A nanobody against the UPF0145 protein EUBHAL_00542

The target is EUBHAL_00542, a bacterial protein of the UPF0145 family. Its site combines the N-terminal segment, the end of a helix with the loop that follows, and neighboring strands. The binder is a nanobody, and both chains are numbered sequentially, without an antibody numbering scheme. All structures and binding outcomes here are computed predictions, not assay results.

Target sequence: MLLVTTERIAGREIEPLGIVEGSSVQTVHAGKDIMNSLKTLVGGELTSYTEMMEKARTLAIDKMVRNAEQMGADAVVCVRYSSSEVMQGAAEVLVYGTAVRLI

Starting nanobody: QVQLVESGGGLVQAGGSLRLSCAASGFTSGYERDYWYRQAPGKEREWVAAIRSSGSYTRYADSVKGRFTISRDNAKNTVYLQMNSLKPEDTAVYYCNVLTQSKYLLIEEYWGQGTQVTVSA

In the starting model, the binder's CDR1 meets target Met1 and Asp74, while CDR2 spans the target's Glu69 to Asp74 and reaches its Arg101 and Leu102. CDR3 lies along the target's hydrophobic N-terminal residues and its Arg12, and framework Trp47 rests on target Ile103. Each mutant is compared with the working design, the best so far, which is initially this nanobody. All substitutions are in the binder.

Y35V+Y57F is computed to be strongly unfavorable. Binder Tyr35 lies against target Asp74 and Leu102, and binder Tyr57 against target Gly72. Valine shortens the first side chain and phenylalanine removes the hydroxyl of the second. The mutant has no reliable binding pose, and either loss could be responsible.

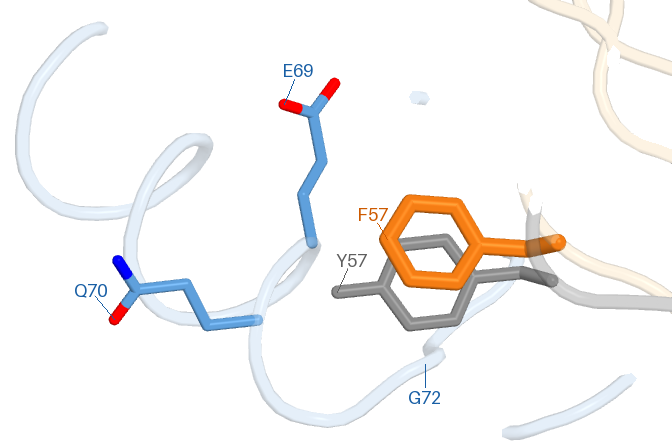
Y57F overlaid on the earlier pose near target Glu69, Gln70 and Gly72, with the old side chain gray, the new one orange and target residues blue. Dashes in these pictures mark polar contacts in a single prediction; the text counts only contacts that most of the models share.

With Y57R+T100S+Y104G, predicted binding is greatly reduced. A flexible cation replaces the ring over target Gly72, and glycine removes the ring touching target Leu3 and Ile61. Binder Thr100 only grazes target Leu2. No dependable pose emerges to separate these effects.

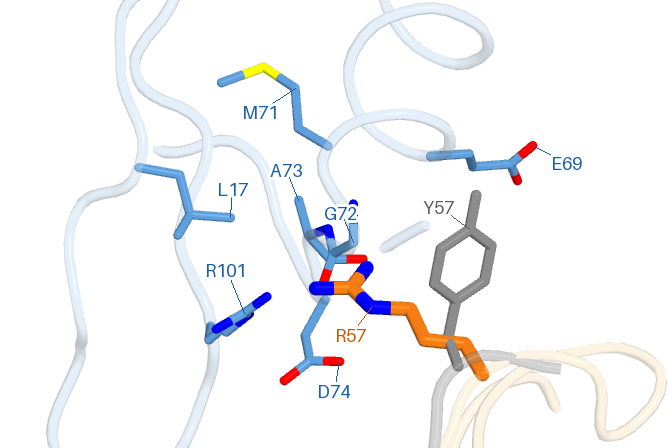
Y57R overlaid on the earlier pose near target Glu69, Gly72, Asp74 and Arg101.

E32W+T100P is heavily disfavored by the calculation. Binder Glu32 hydrogen-bonds to the backbone of target Met1 but sits near the like charge of target Glu69. Tryptophan removes that charge at the price of bulk, while proline constrains CDR3. Either might explain the lack of a settled pose.

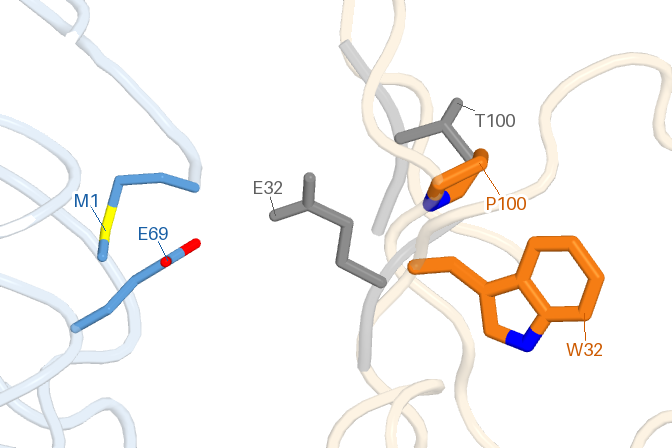
E32W and T100P overlaid on the earlier pose, with target Met1 and Glu69.

E32Y+N97D is computed to be very unfavorable. Another aromatic residue occupies position 32, and aspartate replaces the asparagine that hydrogen-bonds to target Arg12. An acid might seem a natural partner for arginine, but the model finds no credible pose for this combination.

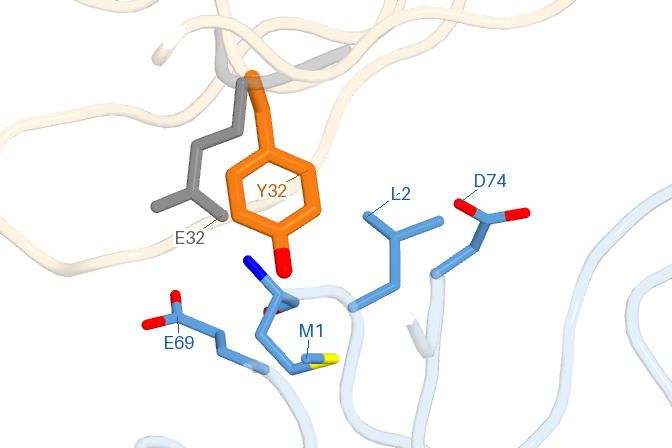
E32Y overlaid on the earlier pose near target Met1, Leu2, Glu69 and Asp74.

For E32V+R33I+T100S, predicted binding is improved. Binder Arg33 had formed a salt bridge with target Asp74 and a hydrogen bond to the backbone of target Ala73. Ile33 instead makes van der Waals contact with the target's Leu2 and Asp74. Neither Val32 nor Ser100 holds a lasting contact, but binder Tyr31 now lies against target Met1 and Leu2 and bonds to the Met1 backbone. Binder Tyr104 leaves the target, and Tyr35 trades close packing against Asp74 for a hydrogen bond. Relief of the repulsion with target Glu69 and a better nonpolar fit may outweigh the lost salt bridge, though no substitution is isolated. This mutant becomes the working design.

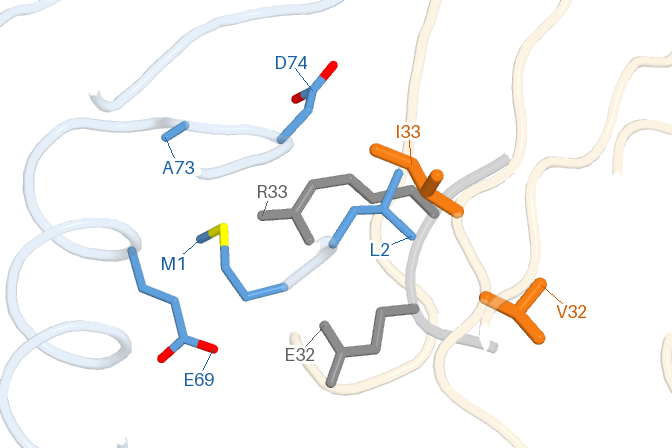
R33I and E32V with target Met1, Leu2, Glu69, Ala73 and Asp74.

Y57R+S102T+Y104G is strongly disfavored by the calculation. In the working design, binder Tyr57 both covers target Gly72 and hydrogen-bonds to its backbone. Arg57 still touches Gly72 but bonds to the backbone of target Glu69, and binder Arg52 loses its packing against that glutamate. Binder positions 102 and 104 have no persistent contact before or after, which points toward position 57.

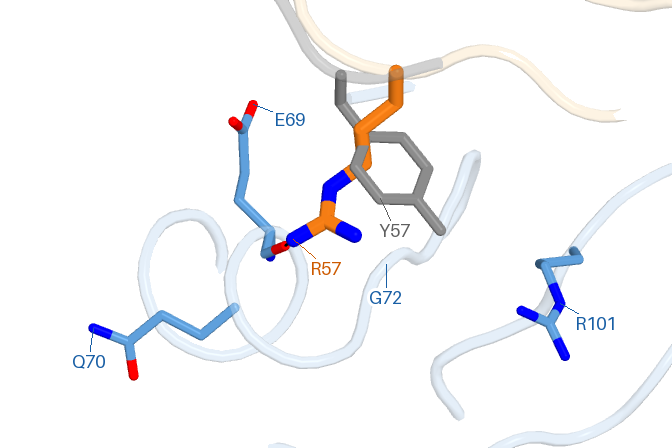
Y57R with target Glu69, Gln70, Gly72 and Arg101.

With Y57R+Y104G, predicted binding is again much reduced, so S102T is not needed for the loss. Arg57 touches target Gly72 without the tyrosine's hydrogen bond, and binder Val32 takes over from Tyr31 against target Met1 and Leu2. Glycine leaves its backbone exposed, and a flat ring probably covers it better than a mobile, charged chain.

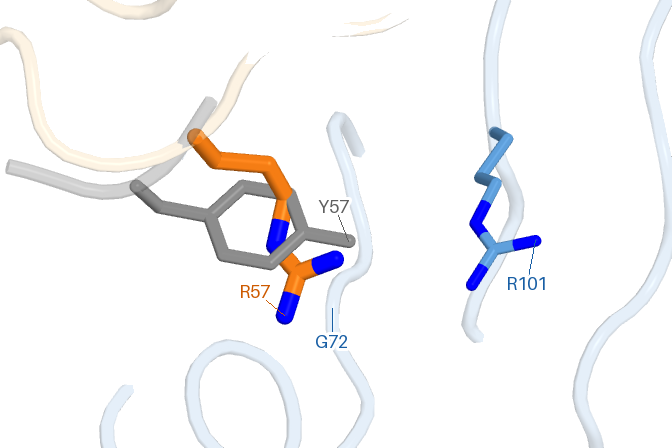
Y57R beside target Gly72 and Arg101.

I33T+Y35V+S54A is computed to be highly unfavorable, and no reliable pose remains. Threonine makes the contact with target Leu2 and Asp74 smaller and more polar, while valine cannot supply Tyr35's hydrogen bond to Asp74. Binder Ser54 only brushes target Glu69, so the CDR1 changes are the likelier causes.

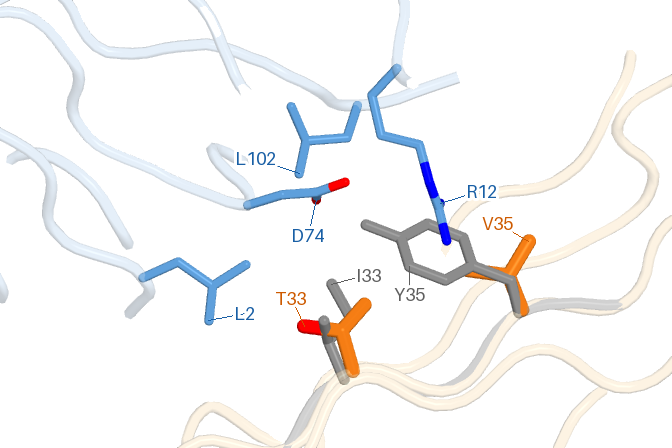
I33T and Y35V overlaid on the earlier pose near target Leu2, Arg12, Asp74 and Leu102.

Predicted binding is sharply reduced by Y35A+R52L+R59N. Binder Arg52 lies along target Glu69 and bonds to the backbone of target Ala73. Binder Arg59 forms a salt bridge with target Asp74, bonds to the backbone of target Leu102, and rests against target Arg101 despite their like charges. Removing both arginines along with Tyr35 probably dismantles the polar center of the interface, and the model cannot place the mutant with any certainty.

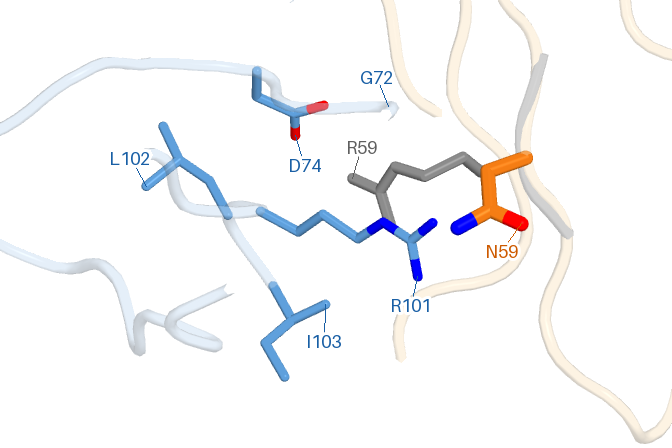
R59N overlaid on the earlier pose near target Asp74, Arg101 and Leu102.

Y104G+E109D leaves predicted binding essentially unchanged. Binder position 104 has no stable contact with either side chain, and Asp109 keeps the salt bridge that Glu109 made with target Arg12. The shorter acid appears sufficient, and the tolerance of Y104G further implicates Y57R in the earlier losses. Neither substitution is carried forward from this mutant.

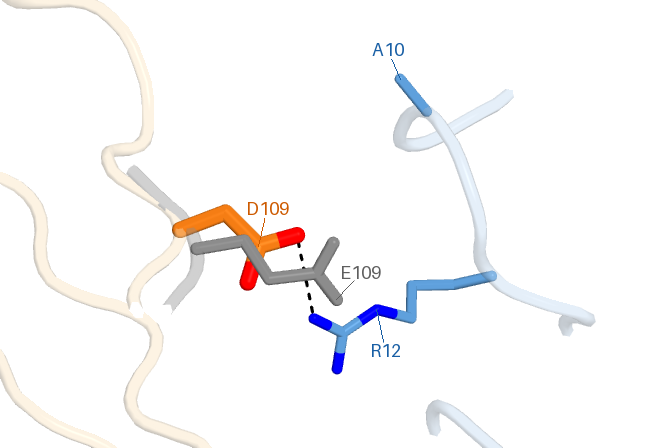
E109D with target Ala10 and Arg12.

Y57D+E109V is computed to be severely unfavorable. Asp57 loses hold of target Gly72, and Val109 cannot pair with target Arg12. Binder Tyr37 gains contact with Arg12, but binder Arg52 no longer lies against target Glu69. Both substitutions remove an interaction, so their shares of the loss are unknown.

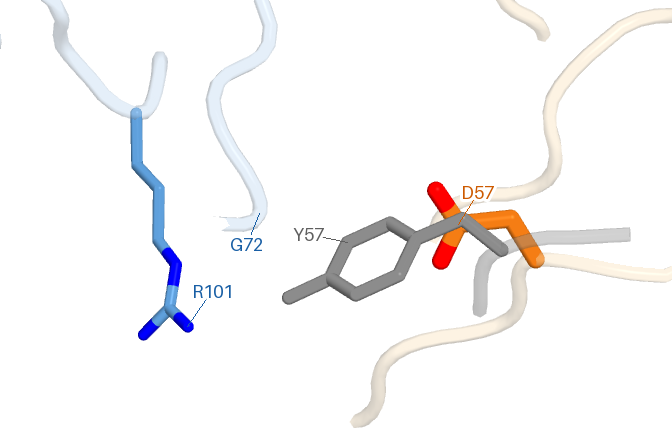
Y57D beside target Gly72 and Arg101.

N97I+Q101I is strongly disfavored by the calculation and yields no trustworthy pose. Binder Asn97 hydrogen-bonds to target Arg12, and binder Gln101 to the backbone of target Leu3. Isoleucine side chains can do neither, which suggests that even this largely hydrophobic stretch needs polar partners.

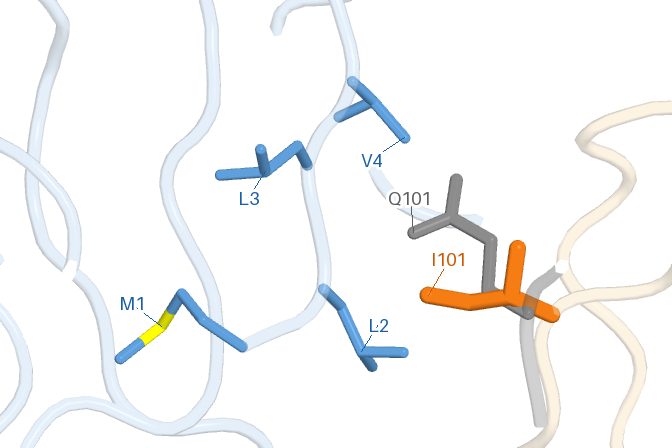
Q101I overlaid on the earlier pose beside target Met1, Leu2, Leu3 and Val4.

With Y35D+R52D+R59L, predicted binding is greatly reduced and the pose is unresolved. Acids replace the binder groups that face target Asp74 and Glu69, and leucine removes the salt bridge to Asp74. Charge repulsion plausibly adds to the loss of hydrogen bonds.

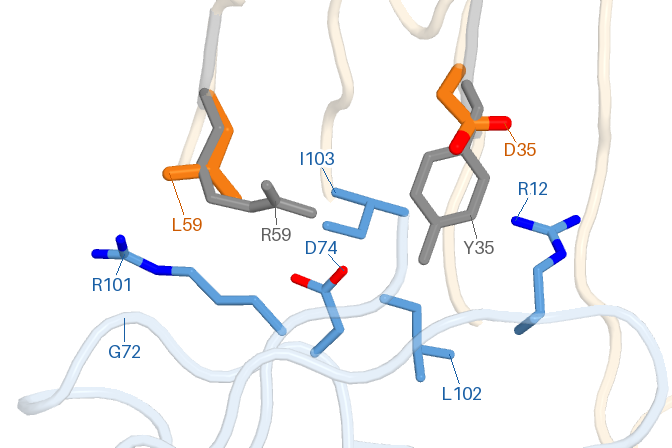
R59L and Y35D overlaid on the earlier pose near target Arg12, Asp74, Arg101 and Leu102.

Y31R+E109D is computed to be favorable. Binder Tyr31 had contacted target Met1 and Leu2, whereas Arg31 makes no enduring contact and binder Val32 settles against those residues. Asp109 preserves the salt bridge to target Arg12. Because E109D brought no gain when paired with Y104G, Y31R is the likelier contributor, although the contacts do not clearly explain the benefit. This mutant becomes the working design, in which binder Tyr104 again touches target Ile61.

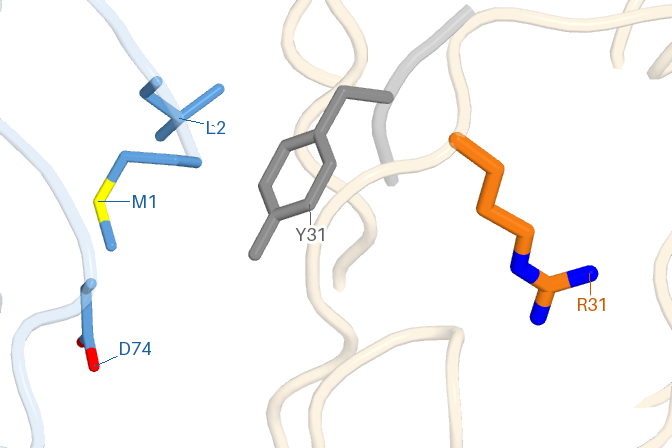
Y31R with target Met1, Leu2 and Asp74.

Y35K+R52K+D109E is heavily disfavored by the calculation, with no dependable pose. Glutamate at 109 served in earlier designs, so suspicion falls on the lysines. Although their charge suits an acidic patch, Lys35 lacks the ring that lay against target Asp74. Lys52 lacks the branched guanidinium with which arginine bonds to the backbones of target Glu69 and Ala73.

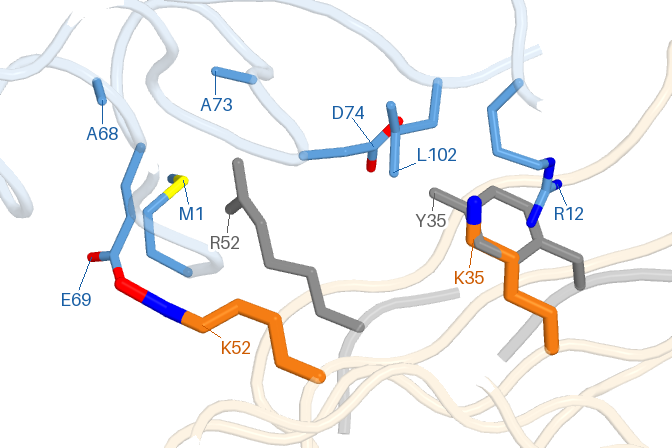
R52K and Y35K with target Glu69, Ala73, Asp74 and Leu102.

For Y35F+Y104S, predicted binding is much reduced. Phe35 touches target Leu102 but gives up Tyr35's hydrogen bond and packing with target Asp74, while Ser104 loses target Ile61. The earlier tolerance of glycine at 104 suggests that the missing Tyr35 hydroxyl matters more, though Tyr104 was not then in contact with the target.

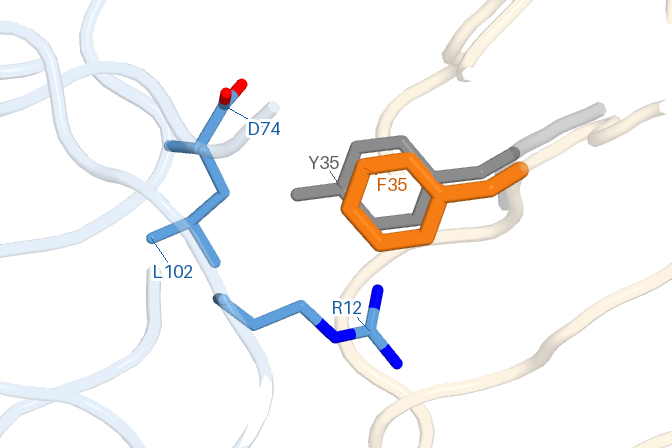
Y35F with target Arg12, Asp74 and Leu102.

G55N+S56G+I107V is computed to be unfavorable. Binder Ile107 fits against target Leu2, Val4 and Ile9, and the shorter valine no longer reaches Val4. In CDR2, Asn55 just skims target Glu69 and position 56 stays out of contact. Binder Tyr35 shifts its hydrogen bond from target Asp74 to the backbone of target Leu102. Binder Arg52 stops packing against Glu69 and bonds to the backbone of target Gly72, while Tyr57 loses its bond there. Either the poorer hydrophobic fit or this rearrangement could account for the result.

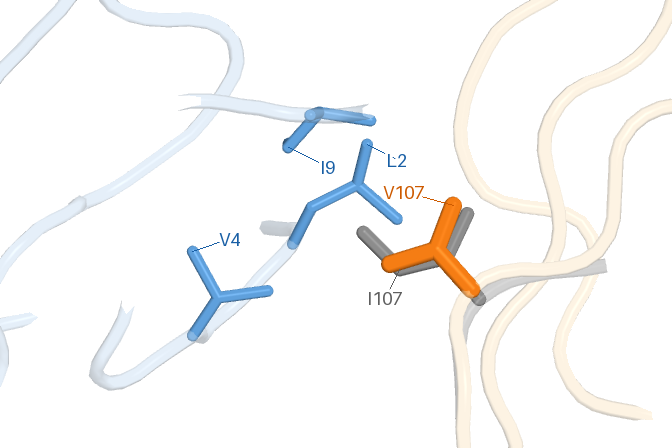
I107V with target Leu2, Val4 and Ile9.

R59Y+N97S is strongly disfavored by the calculation, and no convincing pose is found. Tyrosine removes the like-charge approach to target Arg101 but also the salt bridge with target Asp74. Serine may be too short to reach target Arg12 as asparagine does. The two effects cannot be separated.

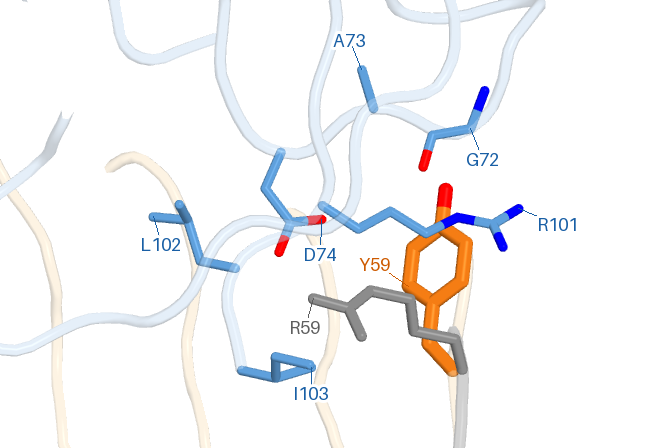
R59Y overlaid on the earlier pose near target Asp74, Arg101, Leu102 and Ile103.

The best design overall carries Y31R+E32V+R33I+T100S+E109D. Its predicted binding is greatly improved over the starting nanobody, although the modelled interface is only moderately certain.

Final nanobody: QVQLVESGGGLVQAGGSLRLSCAASGFTSGRVIDYWYRQAPGKEREWVAAIRSSGSYTRYADSVKGRFTISRDNAKNTVYLQMNSLKPEDTAVYYCNVLSQSKYLLIEDYWGQGTQVTVSA

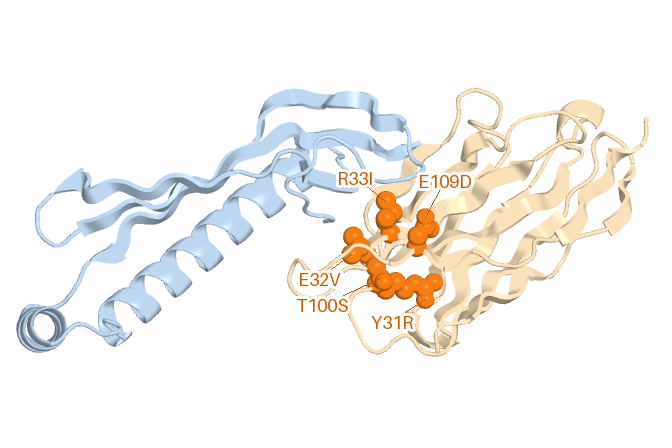
The final complex, with the target pale blue, the binder pale orange and side chains that differ from the start as orange spheres.

Against this target, the predictions favor a polar center bordered by nonpolar contacts. At the center, binder Tyr35 and Arg59 engage target Asp74, binder Arg52 bonds to the backbone at target Glu69 and Ala73, and binder Tyr57 covers target Gly72. Every mutant altering one of these binder residues is strongly disfavored, though always in company with other substitutions. Target Arg12 is best served by asparagine at binder position 97 and an acid of either length at 109.

At the target's N-terminal segment, the predictions favor Val32, Leu99 and Ile107 as aliphatic partners, with Gln101 bonding to the backbone. Binder Ile33 adds packing against target Asp74, and framework Tyr37 and Trp47 rest on target Ile103. Binder position 31 needs no direct contact, and 104 can tolerate losing its ring when it is away from the target. The calculations argue against acids facing target Glu69 or Asp74, against removing the central hydrogen-bonding groups, and, more tentatively, against bulky aromatics at 32 or a shorter side chain at 107. Even phenylalanine for tyrosine or lysine for arginine appears a poor substitute at the center.